# Nanobody substitutions against a Psathyrellaceae AB hydrolase-1 domain-containing protein

Target, possibly one domain of the full protein: MFRYYWRKYRLYPVQNRISTPIRTLVSSSLFVRIPPSSAPREAPTPLVFVTASEWDQSSTTEMATLSSMLAEKGFTSLQVDLTAHPDAKHRTPSDKIQAFSEELRSVVRLSGSPFPPVIVARSASCLISQQYIESYPAKAMALISPPNTNADLERTKLGEPFDEFTYEPKFPIAVIDTKERVTELKAKNRLCKDPSSSVDIITVSKTEGQPLLNALELWLDDMGI

Starting nanobody, numbered sequentially along the chain: QVQLVESGGGSVQPGGSLRLSCVVSGYTVSDYTHGWFRQVPGKGLEWVSGINGLLGLTYYADSVKGRFTISQDNAKNTVYLQMNSLKPEDTAMYYCAADKNGDGEPDDYDYWGKGTQVTVSS

Folding the sequences together gives this model.
Amino acid sequence: MFRYYWRKYRLYPVQNRISTPIRTLVSSSLFVRIPPSSAPREAPTPLVFVTASEWDQSSTTEMATLSSMLAEKGFTSLQVDLTAHPDAKHRTPSDKIQAFSEELRSVVRLSGSPFPPVIVARSASCLISQQYIESYPAKAMALISPPNTNADLERTKLGEPFDEFTYEPKFPIAVIDTKERVTELKAKNRLCKDPSSSVDIITVSKTEGQPLLNALELWLDDMGI
Amino acid sequence: QVQLVESGGGSVQPGGSLRLSCVVSGYTVSDYTHGWFRQVPGKGLEWVSGINGLLGLTYYADSVKGRFTISQDNAKNTVYLQMNSLKPEDTAMYYCAADKNGDGEPDDYDYWGKGTQVTVSS
């Protein structure tokens, strides 16, 4: 079944960079971290850390550190900084997010993995990973400090609202934030406000350093990743 | 012009080992994603393992994880599958395949070898 979805691109990486052979000019960067042989585990599915620094610098916060520390713990990681190449005609929030999600698809395909990815995203880049889910499967998804809604303009950084995502959250999803933010998310966020939802809402003392790493590592272990 | 040639198959008892080789010509091995597939007569193809040699990423089906190791030697333009702790259910025709699009998915590889038979019997 999933064999039918995964034939896309041949890419020619440069250091920290990947471009597609279909002439979509893509200046996204990819950094691959392979666990040392001394790592305590050999996790089979790579983690994909999604940032978009040109759009939202806060999407990069601690992501390189998380990627590095989880690689030391046995998780192959792909750290991606997406630079969508928006056509001047892609002016709506939906068009912009769609362009980013297709670039993420290209990078995931470049990895050569036959498996749906485990996606970790932060801040506005959480919109990219959710848009990806509208069209493509994921094995699991972790959202660090996501916007409250697609109308939360301060956090989406899109200038105007757009329609909420429609995908069914029927696969492992974690939402990770501080206690204060979790209170807001439970009141407003599509994934967090439904008490019958199977989404894991994880409260941390701060979304940096060891508290974040421990929360993410524990969640990954509970998923059997 | 493109050619993939498997070798190294044969008969072995359970618990034994074999190393399959896939020598490619007509392209540089690091430019493509390669996979090993297997087929029992009358059944569909089963993806076994994949390698993206450019990024250094390897992937395995759950049924072979921990027992099989895929690798690549760029100087010899060759992909390998080291098969250890072989079981009777590993008996199949094994095929090497290449995907010029680089996505590594089992659903559509562009080039295929003719296969090499692996038989594991007690």
């Amino acid at each position: 079944m999933f064999r039918y979805y995964w034939r896309k691109y041949r890419l020619y990486p440069v250091q920290n960079r990947i471009s597609t052979p279909i002439r979509t000019l893509v200046s996204s960067s990819l950094f691959v971290r392979i666990p040392p042989s001394s790592a305590p585990r050999e996790a089979p599915t790579p983690l994909v850390f999604v940032t978009a620094s040109e759009w939202d610098q806060s999407s990069t916060t601690e992501m390189a550190t998380l990627s590095s520390m989880l690689a030391e713990k046995g998780f192959t990681s792909l750290q991606v900084d997406l630079t969508a190449h928006p056509d001047a005609k892609h002016r709506t929030p939906s068009d912009k997010i769609q362009a980013f999600s297709e670039e993420l698809r290209s990078v995931v395909r470049l990895s050569g993995s036959p498996f749906p990815p485990v996606i970790v995203a932060r801040s506005a880049s959480c919109l990219i990973s959710q848009q990806y889910i509208e069209s493509y499967p994921a094995k699991a998804m972790a959202l660090i400090s996501p916007p409250n809604t697609n109308a939360d303009l301060e956090r989406t950084k899109l200038g105007e609202p757009f329609d909420e995502f429609t995908y069914e959250p029927k696969f492992p999803i974690a939402v990770i934030d501080t206690k204060e933010r979790v209170t807001e998310l439970k009141a407003k966020n599509r994934l967090c406000k439904d008490p019958s939802s199977s989404v894991d809402i994880i409260t941390v003392s701060k979304t940096e350093g060891q508290p974040l790493l421990n929360a993410l590592e524990l969640w990954l272990d509970d998923m059997g990743i | 012009q493109v050619q993939l040639v498997e070798s190294g198959g044969g008969s072995v008892q359970p618990g034994g080992s074999l190393r399959l080789s896939c020598v490619v010509s007509g392209y540089t091995v690091s430019d493509y994603t390669h996979g090993w597939f297997r087929q029992v007569p009358g059944k569909g193809l089963e993806w076994v393992s994949g390698i993206n040699g450019l990024l250094g990423l390897t992937y395995y089906a759950d049924s072979v994880k921990g027992r099989f190791t895929i690798s690549q030697d760029n100087a010899k333009n060759t992909v390998y599958l080291q098969m250890n702790s072989l079981k009777p259910e590993d008996t199949a025709m094994y095929y090497c395949a290449a995907d010029k699009n680089g996505d590594g998915e089992p659903d559509d590889y562009d080039y295929w070898g003719k296969g090499t038979q692996v038989t594991v019997s007690s």

The structures and outcomes described here are computed rather than measured, so treat them as likely but unverified predictions.

## 1. L57->F and G102->S

With L57->F and G102->S, predicted affinity is lower than for the starting nanobody, which remains the incumbent. Binder L57, in CDR2, rests against target L78 and S111, while G102 in CDR3 only grazes target Y9, R10 and R109. The variant cannot be placed reliably on the target, and the loss cannot be assigned to either substitution.

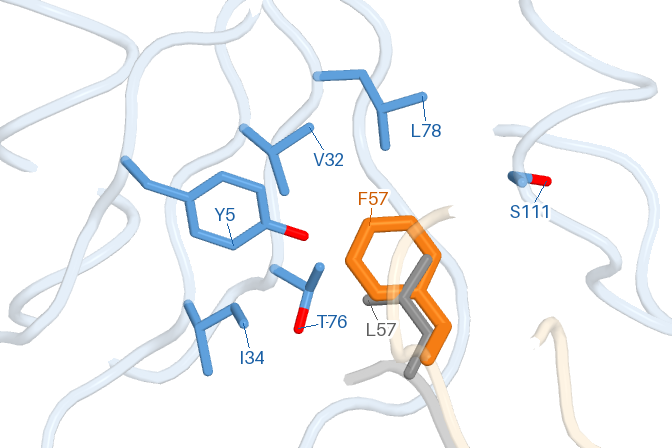
Binder L57->F near target V32, I34, L78 and S111, with the old side chain gray, the new one orange and target residues blue. Each close-up shows one of several predicted models, with close polar atoms joined by dashes; the text goes by what most predictions agree on, which may be fewer bonds.

## 2. T33->M, L54->I, D99->N and D103->S

The modelled affinity of the design with T33->M, L54->I, D99->N and D103->S comes out ahead of the incumbent's. In CDR1, M33 sits against target G112, which threonine scarcely reaches. Binder I54 gains a backbone hydrogen bond to target Y4, and binder S103 bonds backbone to backbone with target R109. Binder position 99 has no stable contact either way.

The pose also shifts. Binder L55 trades target L110 for L11, binder G104 makes a main-chain hydrogen bond with target G112, and binder D108 forms a salt bridge with target R109. These added contacts plausibly explain the gain, though no substitution is isolated. All four carry forward.

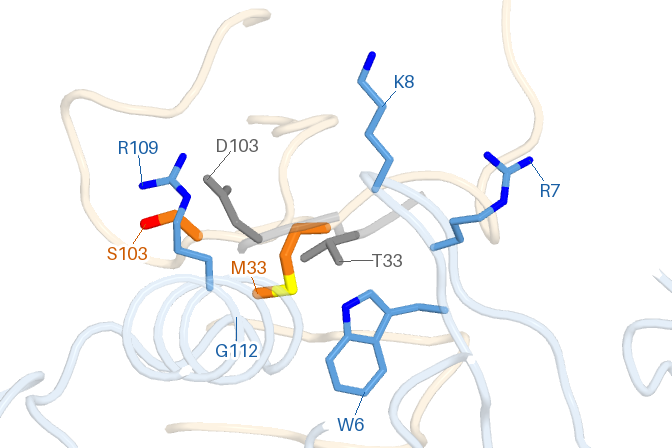
Binder D103->S and T33->M, with target W6, R7, K8, R109 and G112.

## 3. L55->Y and Y59->N

For L55->Y with Y59->N, the computed result is a large loss of binding relative to the incumbent. Binder L55 occupies a hydrophobic patch formed by target Y4, L11, L30 and V32. Binder Y59 lies along target P46, G112, S113 and P114 and hydrogen-bonds to the S111 backbone. No dependable pose emerges for the variant. Tyrosine may crowd the patch, or asparagine may be too short to replace the ring.

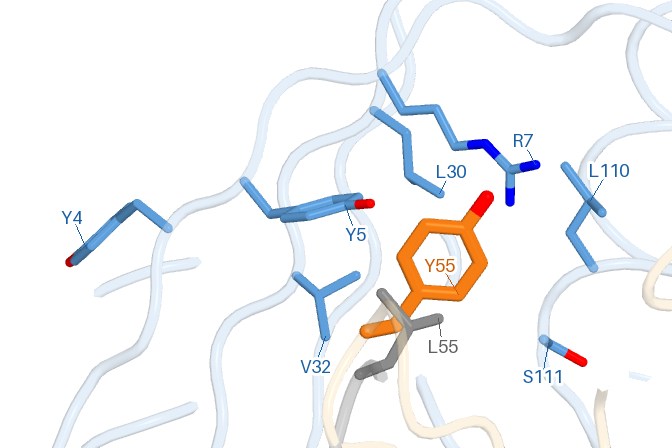
Binder L55->Y among target Y4, L30, V32 and L110.

## 4. N52->D

The N52->D form is predicted to perform far worse than the incumbent. Binder N52, in CDR2, hydrogen-bonds to the backbone of target L110. Aspartate has nearly the same shape but is charged and lacks the amide donor, so it would suit a backbone carbonyl poorly. That is an inference, since the variant's placement is uncertain.

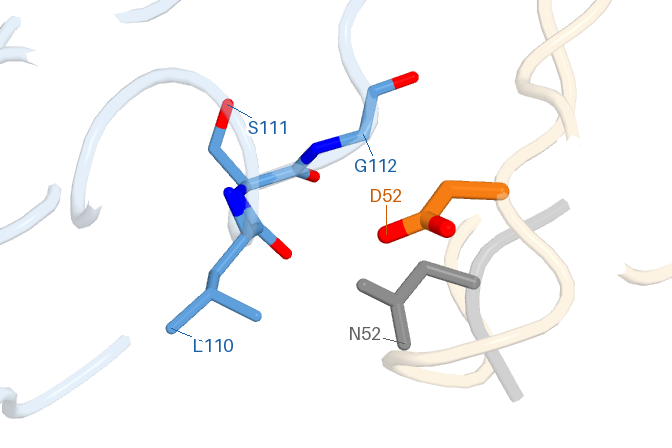
Binder N52->D beside target L110, S111 and G112.

## 5. L57->G

With L57->G, expected affinity is far lower than the incumbent's. The binder's leucine leans on target S111, and without it the model settles on no clear arrangement. Glycine removes the side chain and may also loosen CDR2.

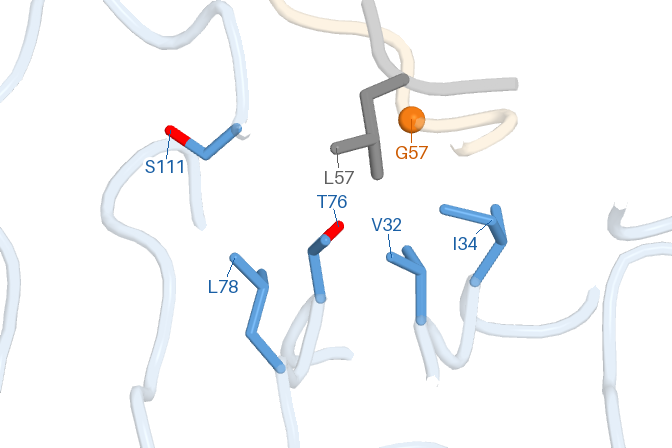
Binder L57->G, with target V32, I34, T76, L78 and S111.

## 6. G56->E and S103->W

The predicted affinity of the G56->E and S103->W design comes out far behind the incumbent's. Binder G56 only brushes target I34, and binder S103 shares a backbone hydrogen bond with target R109. The new contacts cannot be trusted. Glutamate could strain the CDR2 turn, or tryptophan could be too bulky for its site.

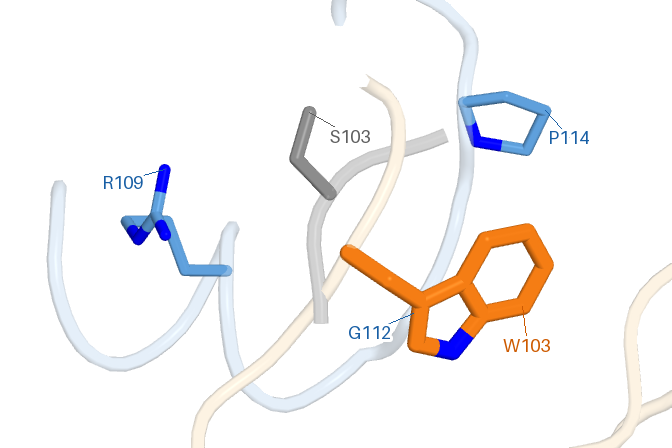
Binder S103->W near target R109, G112 and P114.

## 7. L57->S

For L57->S, modelled binding shows a large loss relative to the incumbent. This again replaces the leucine touching target S111, and again the complex is poorly defined. Serine is less flexible than glycine, which suggests that lost hydrophobic bulk matters in both cases.

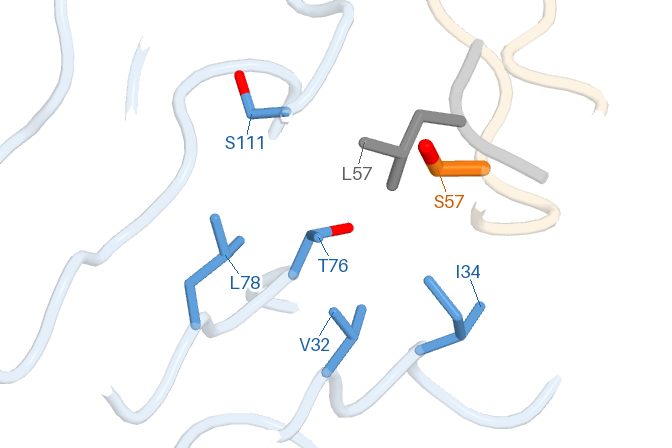
Binder L57->S near target V32, I34, L78 and S111.

## 8. L55->F and D108->Y

The form with L55->F and D108->Y is expected to bind worse than the incumbent. Phenylalanine keeps binder position 55 hydrophobic but may fit the patch around target L11 and L30 less well. Tyrosine cannot keep binder D108's salt bridge to target R109. Either could be responsible, and there is no reliable pose to help decide.

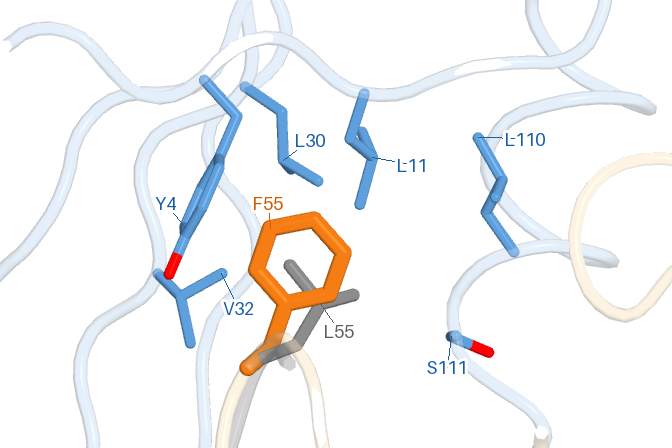
Binder L55->F, laid onto the incumbent's pose, with target Y4, L11, L30 and V32.

## 9. L57->Y and N101->S

With L57->Y and N101->S, computed affinity is far lower than the incumbent's. Binder L57 contacts target S111, whereas binder N101 only skims target R109. That makes the leucine the likelier source of the loss, but this design neither separates the substitutions nor yields a trustworthy complex.

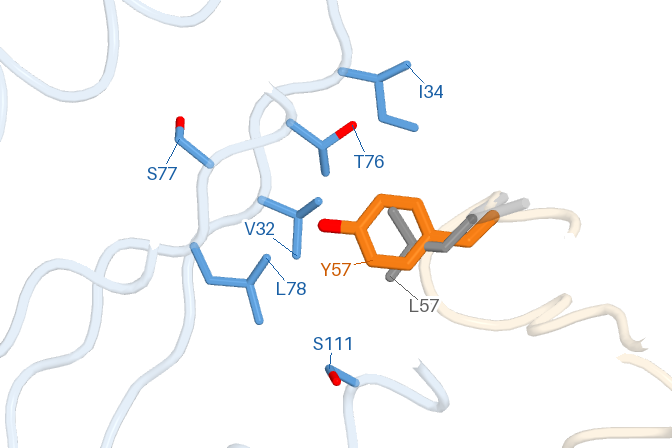
Binder L57->Y, with target V32, I34, T76, S77, L78 and S111.

## 10. L57->Y

The predicted affinity of L57->Y alone comes out far behind the incumbent's. Its binding geometry is also unresolved, so tyrosine is enough to do the damage without N101->S. Since glycine and serine lose too, the site beside target S111 seems to prefer a medium-sized aliphatic side chain. The earlier design containing L57->F fits that reading.

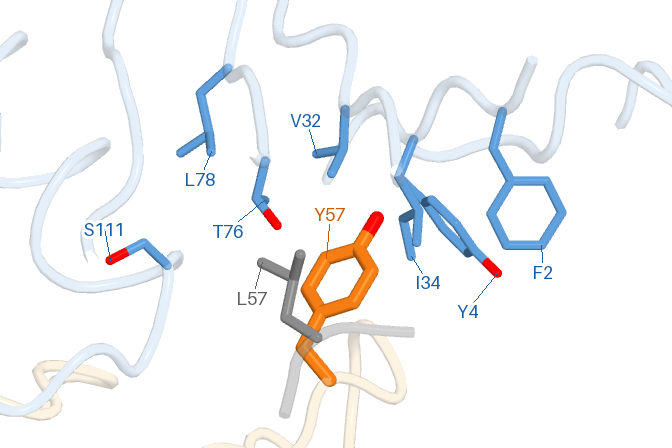
Binder L57->Y near target F2, Y4, V32, I34 and S111.

## 11. Y59->H

For Y59->H, the predicted result is a large loss of binding relative to the incumbent. Histidine is aromatic but smaller, and probably cannot both cover the target's G112 to P114 stretch and reach the S111 backbone as tyrosine does. The model offers no firm placement to confirm this.

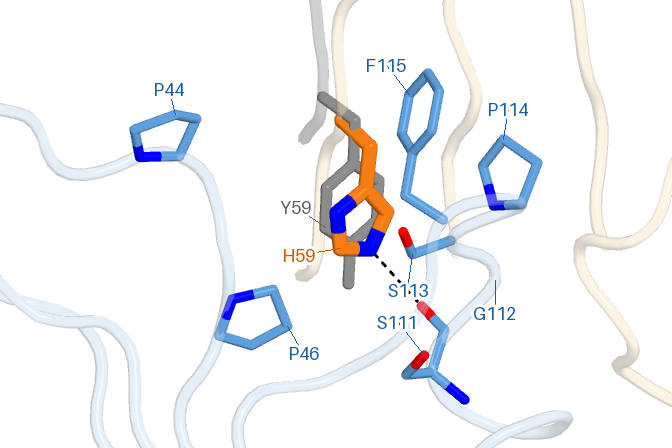
Binder Y59->H alongside target P44, P46 and S111 through F115.

## 12. N101->E and S103->D

The form with N101->E and S103->D is predicted to perform far better than the incumbent. Binder E101 lies against target R109 and forms a salt bridge with it, where asparagine made only glancing contact. Binder position 103 exchanges its backbone bond to target R109 for a salt bridge with target R105. Binder G102 now bonds to the R109 backbone, while binder G104 loses its bond to target G112.

Matching acidic side chains to these helical arginines likely helps, though the share of each substitution is unknown. Both carry forward.

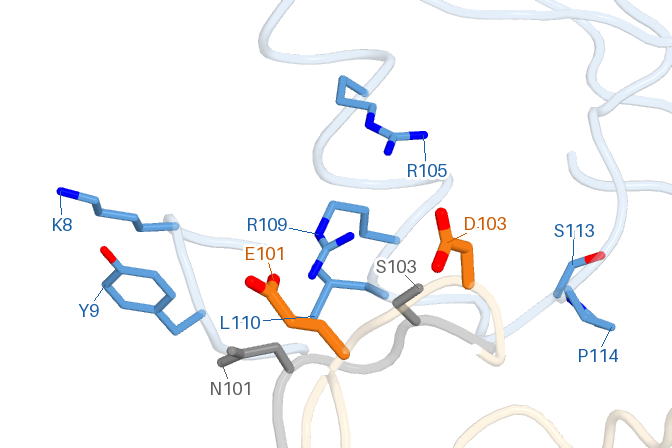
Binder S103->D and N101->E, with target Y9, R105, R109 and L110.

## 13. M33->Y and G102->Y

With M33->Y and G102->Y, modelled affinity is far lower than the new incumbent's. Binder Y33 keeps contact with target G112 and adds a hydrogen bond to its backbone. However, binder Y102 loses glycine's backbone bond to target R109 and merely grazes target Y9. The salt bridges from binder E101 and D103 vanish, although binder G104 gains a backbone hydrogen bond to target R109. Glycine may permit the CDR3 shape those bridges need, but M33->Y could contribute too.

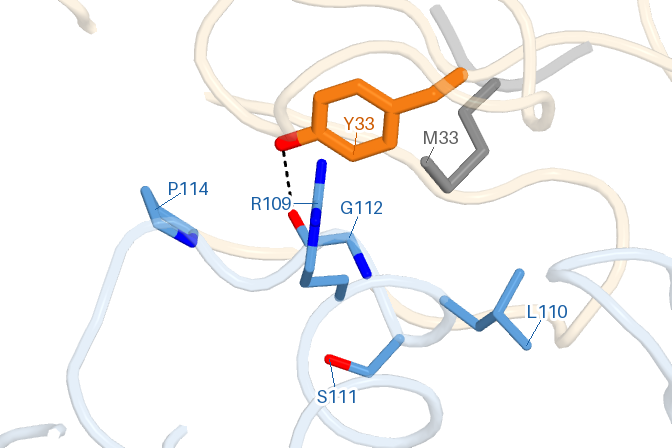
Binder M33->Y near target R109, L110, S111, G112 and P114.

## 14. M33->T and D103->S

The computed affinity of the M33->T and D103->S design comes out behind the incumbent's. Threonine hardly reaches target G112, and serine gives up the salt bridge to target R105. Binder N52 and G102 lose hydrogen bonds to target S111 and R109 respectively, and binder E101 no longer nestles against that arginine.

In return, binder N52 rests on target S111, binder I54 meets target W6, and binder E105 forms a salt bridge with target R105. These gains apparently fall short.

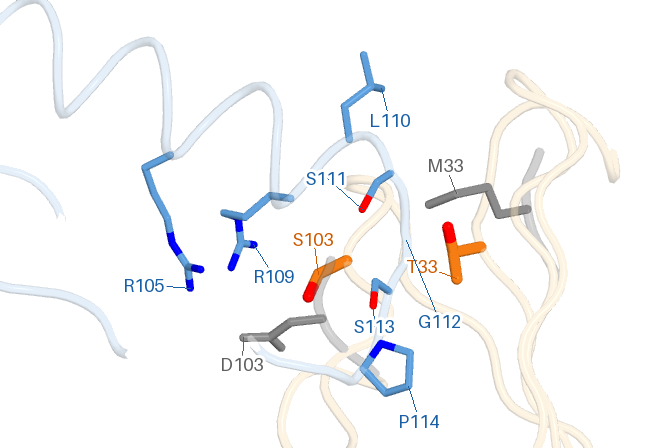
Binder D103->S and M33->T, with target R105, R109, S111 and G112.

## 15. N52->I, Y59->F, G102->S and D103->L

For N52->I, Y59->F, G102->S and D103->L together, expected binding shows a large loss relative to the incumbent. Isoleucine cannot make binder N52's side-chain hydrogen bonds to the backbone of target L110 and S111, and phenylalanine lacks Y59's hydroxyl. The CDR3 substitutions alter residues that engage target R109 and R105. With no credible pose, lost polar contacts are only a possible explanation.

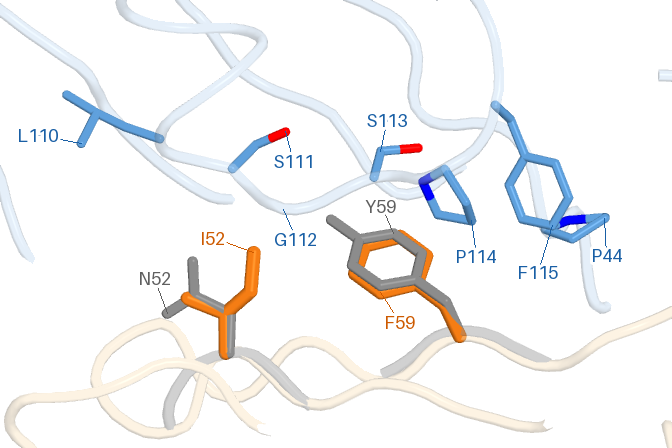
Binder Y59->F and N52->I, laid onto the incumbent's pose, with target P44 and L110 through F115.

## 16. D103->L

The D103->L form is predicted to bind better than the incumbent. Leucine gives up the salt bridge to target R105 and settles against target V108 and R109. Nonpolar contact with this helix may be worth more than the ion pair, which costs energy to desolvate. This also suggests that the previous design's loss involves its other substitutions. D103->L carries forward.

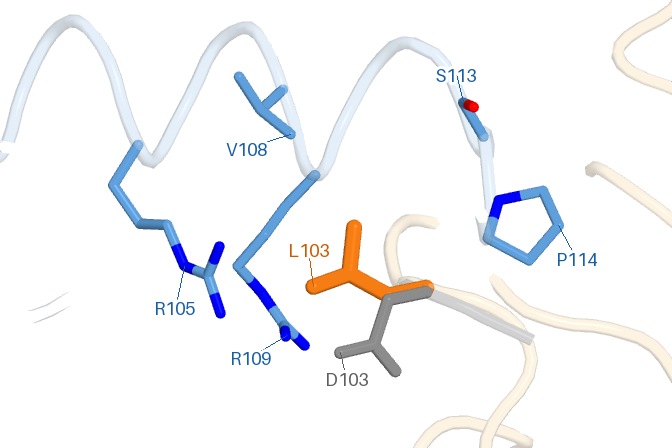
Binder D103->L near target R105, V108 and R109.

## What the predictions favor

The best overall is design 16, which differs from the start by T33->M, L54->I, D99->N, N101->E and D103->L. It is predicted to bind far better than the starting nanobody, and its interface is modelled with confidence.

Final sequence: QVQLVESGGGSVQPGGSLRLSCVVSGYTVSDYMHGWFRQVPGKGLEWVSGINGILGLTYYADSVKGRFTISQDNAKNTVYLQMNSLKPEDTAMYYCAANKEGLGEPDDYDYWGKGTQVTVSS

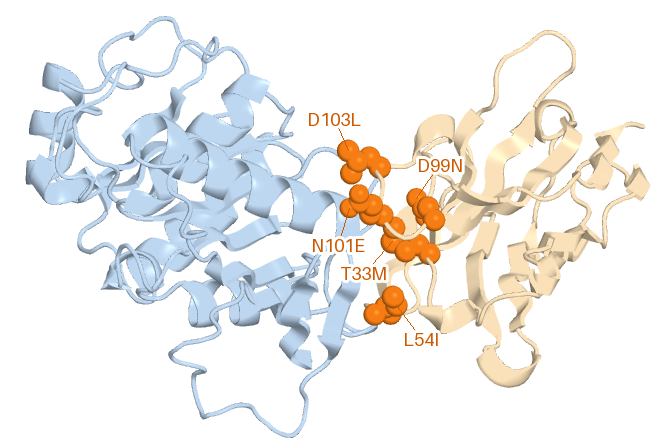
The whole final complex, with the target pale blue, the binder pale orange and side chains that differ from the start as orange spheres.

In CDR2, the predictions favor aliphatic side chains on the target's hydrophobic patch. Binder I54 touches target L11, binder L55 covers target Y4, L11, L30 and V32, and binder L57 now meets target V32 and I34. The evidence is strongest for L57, where glycine, serine and tyrosine each lose heavily.

Where the target's helix runs into a loop, from L110 to F115, they favor binder N52 and Y59 hydrogen-bonding to the backbone. Even the conservative N52->D and Y59->H are best avoided. Binder M33 and framework W47 add nonpolar contact along that loop.

In CDR3, they favor acidic E101 and D108 around target R109, glycine at 102 for the backbone bond, and leucine over aspartate at 103. Designs that put aromatics at binder positions 33, 55, 102, 103 or 108 all fare worse, though each carries another substitution, so that warning is tentative.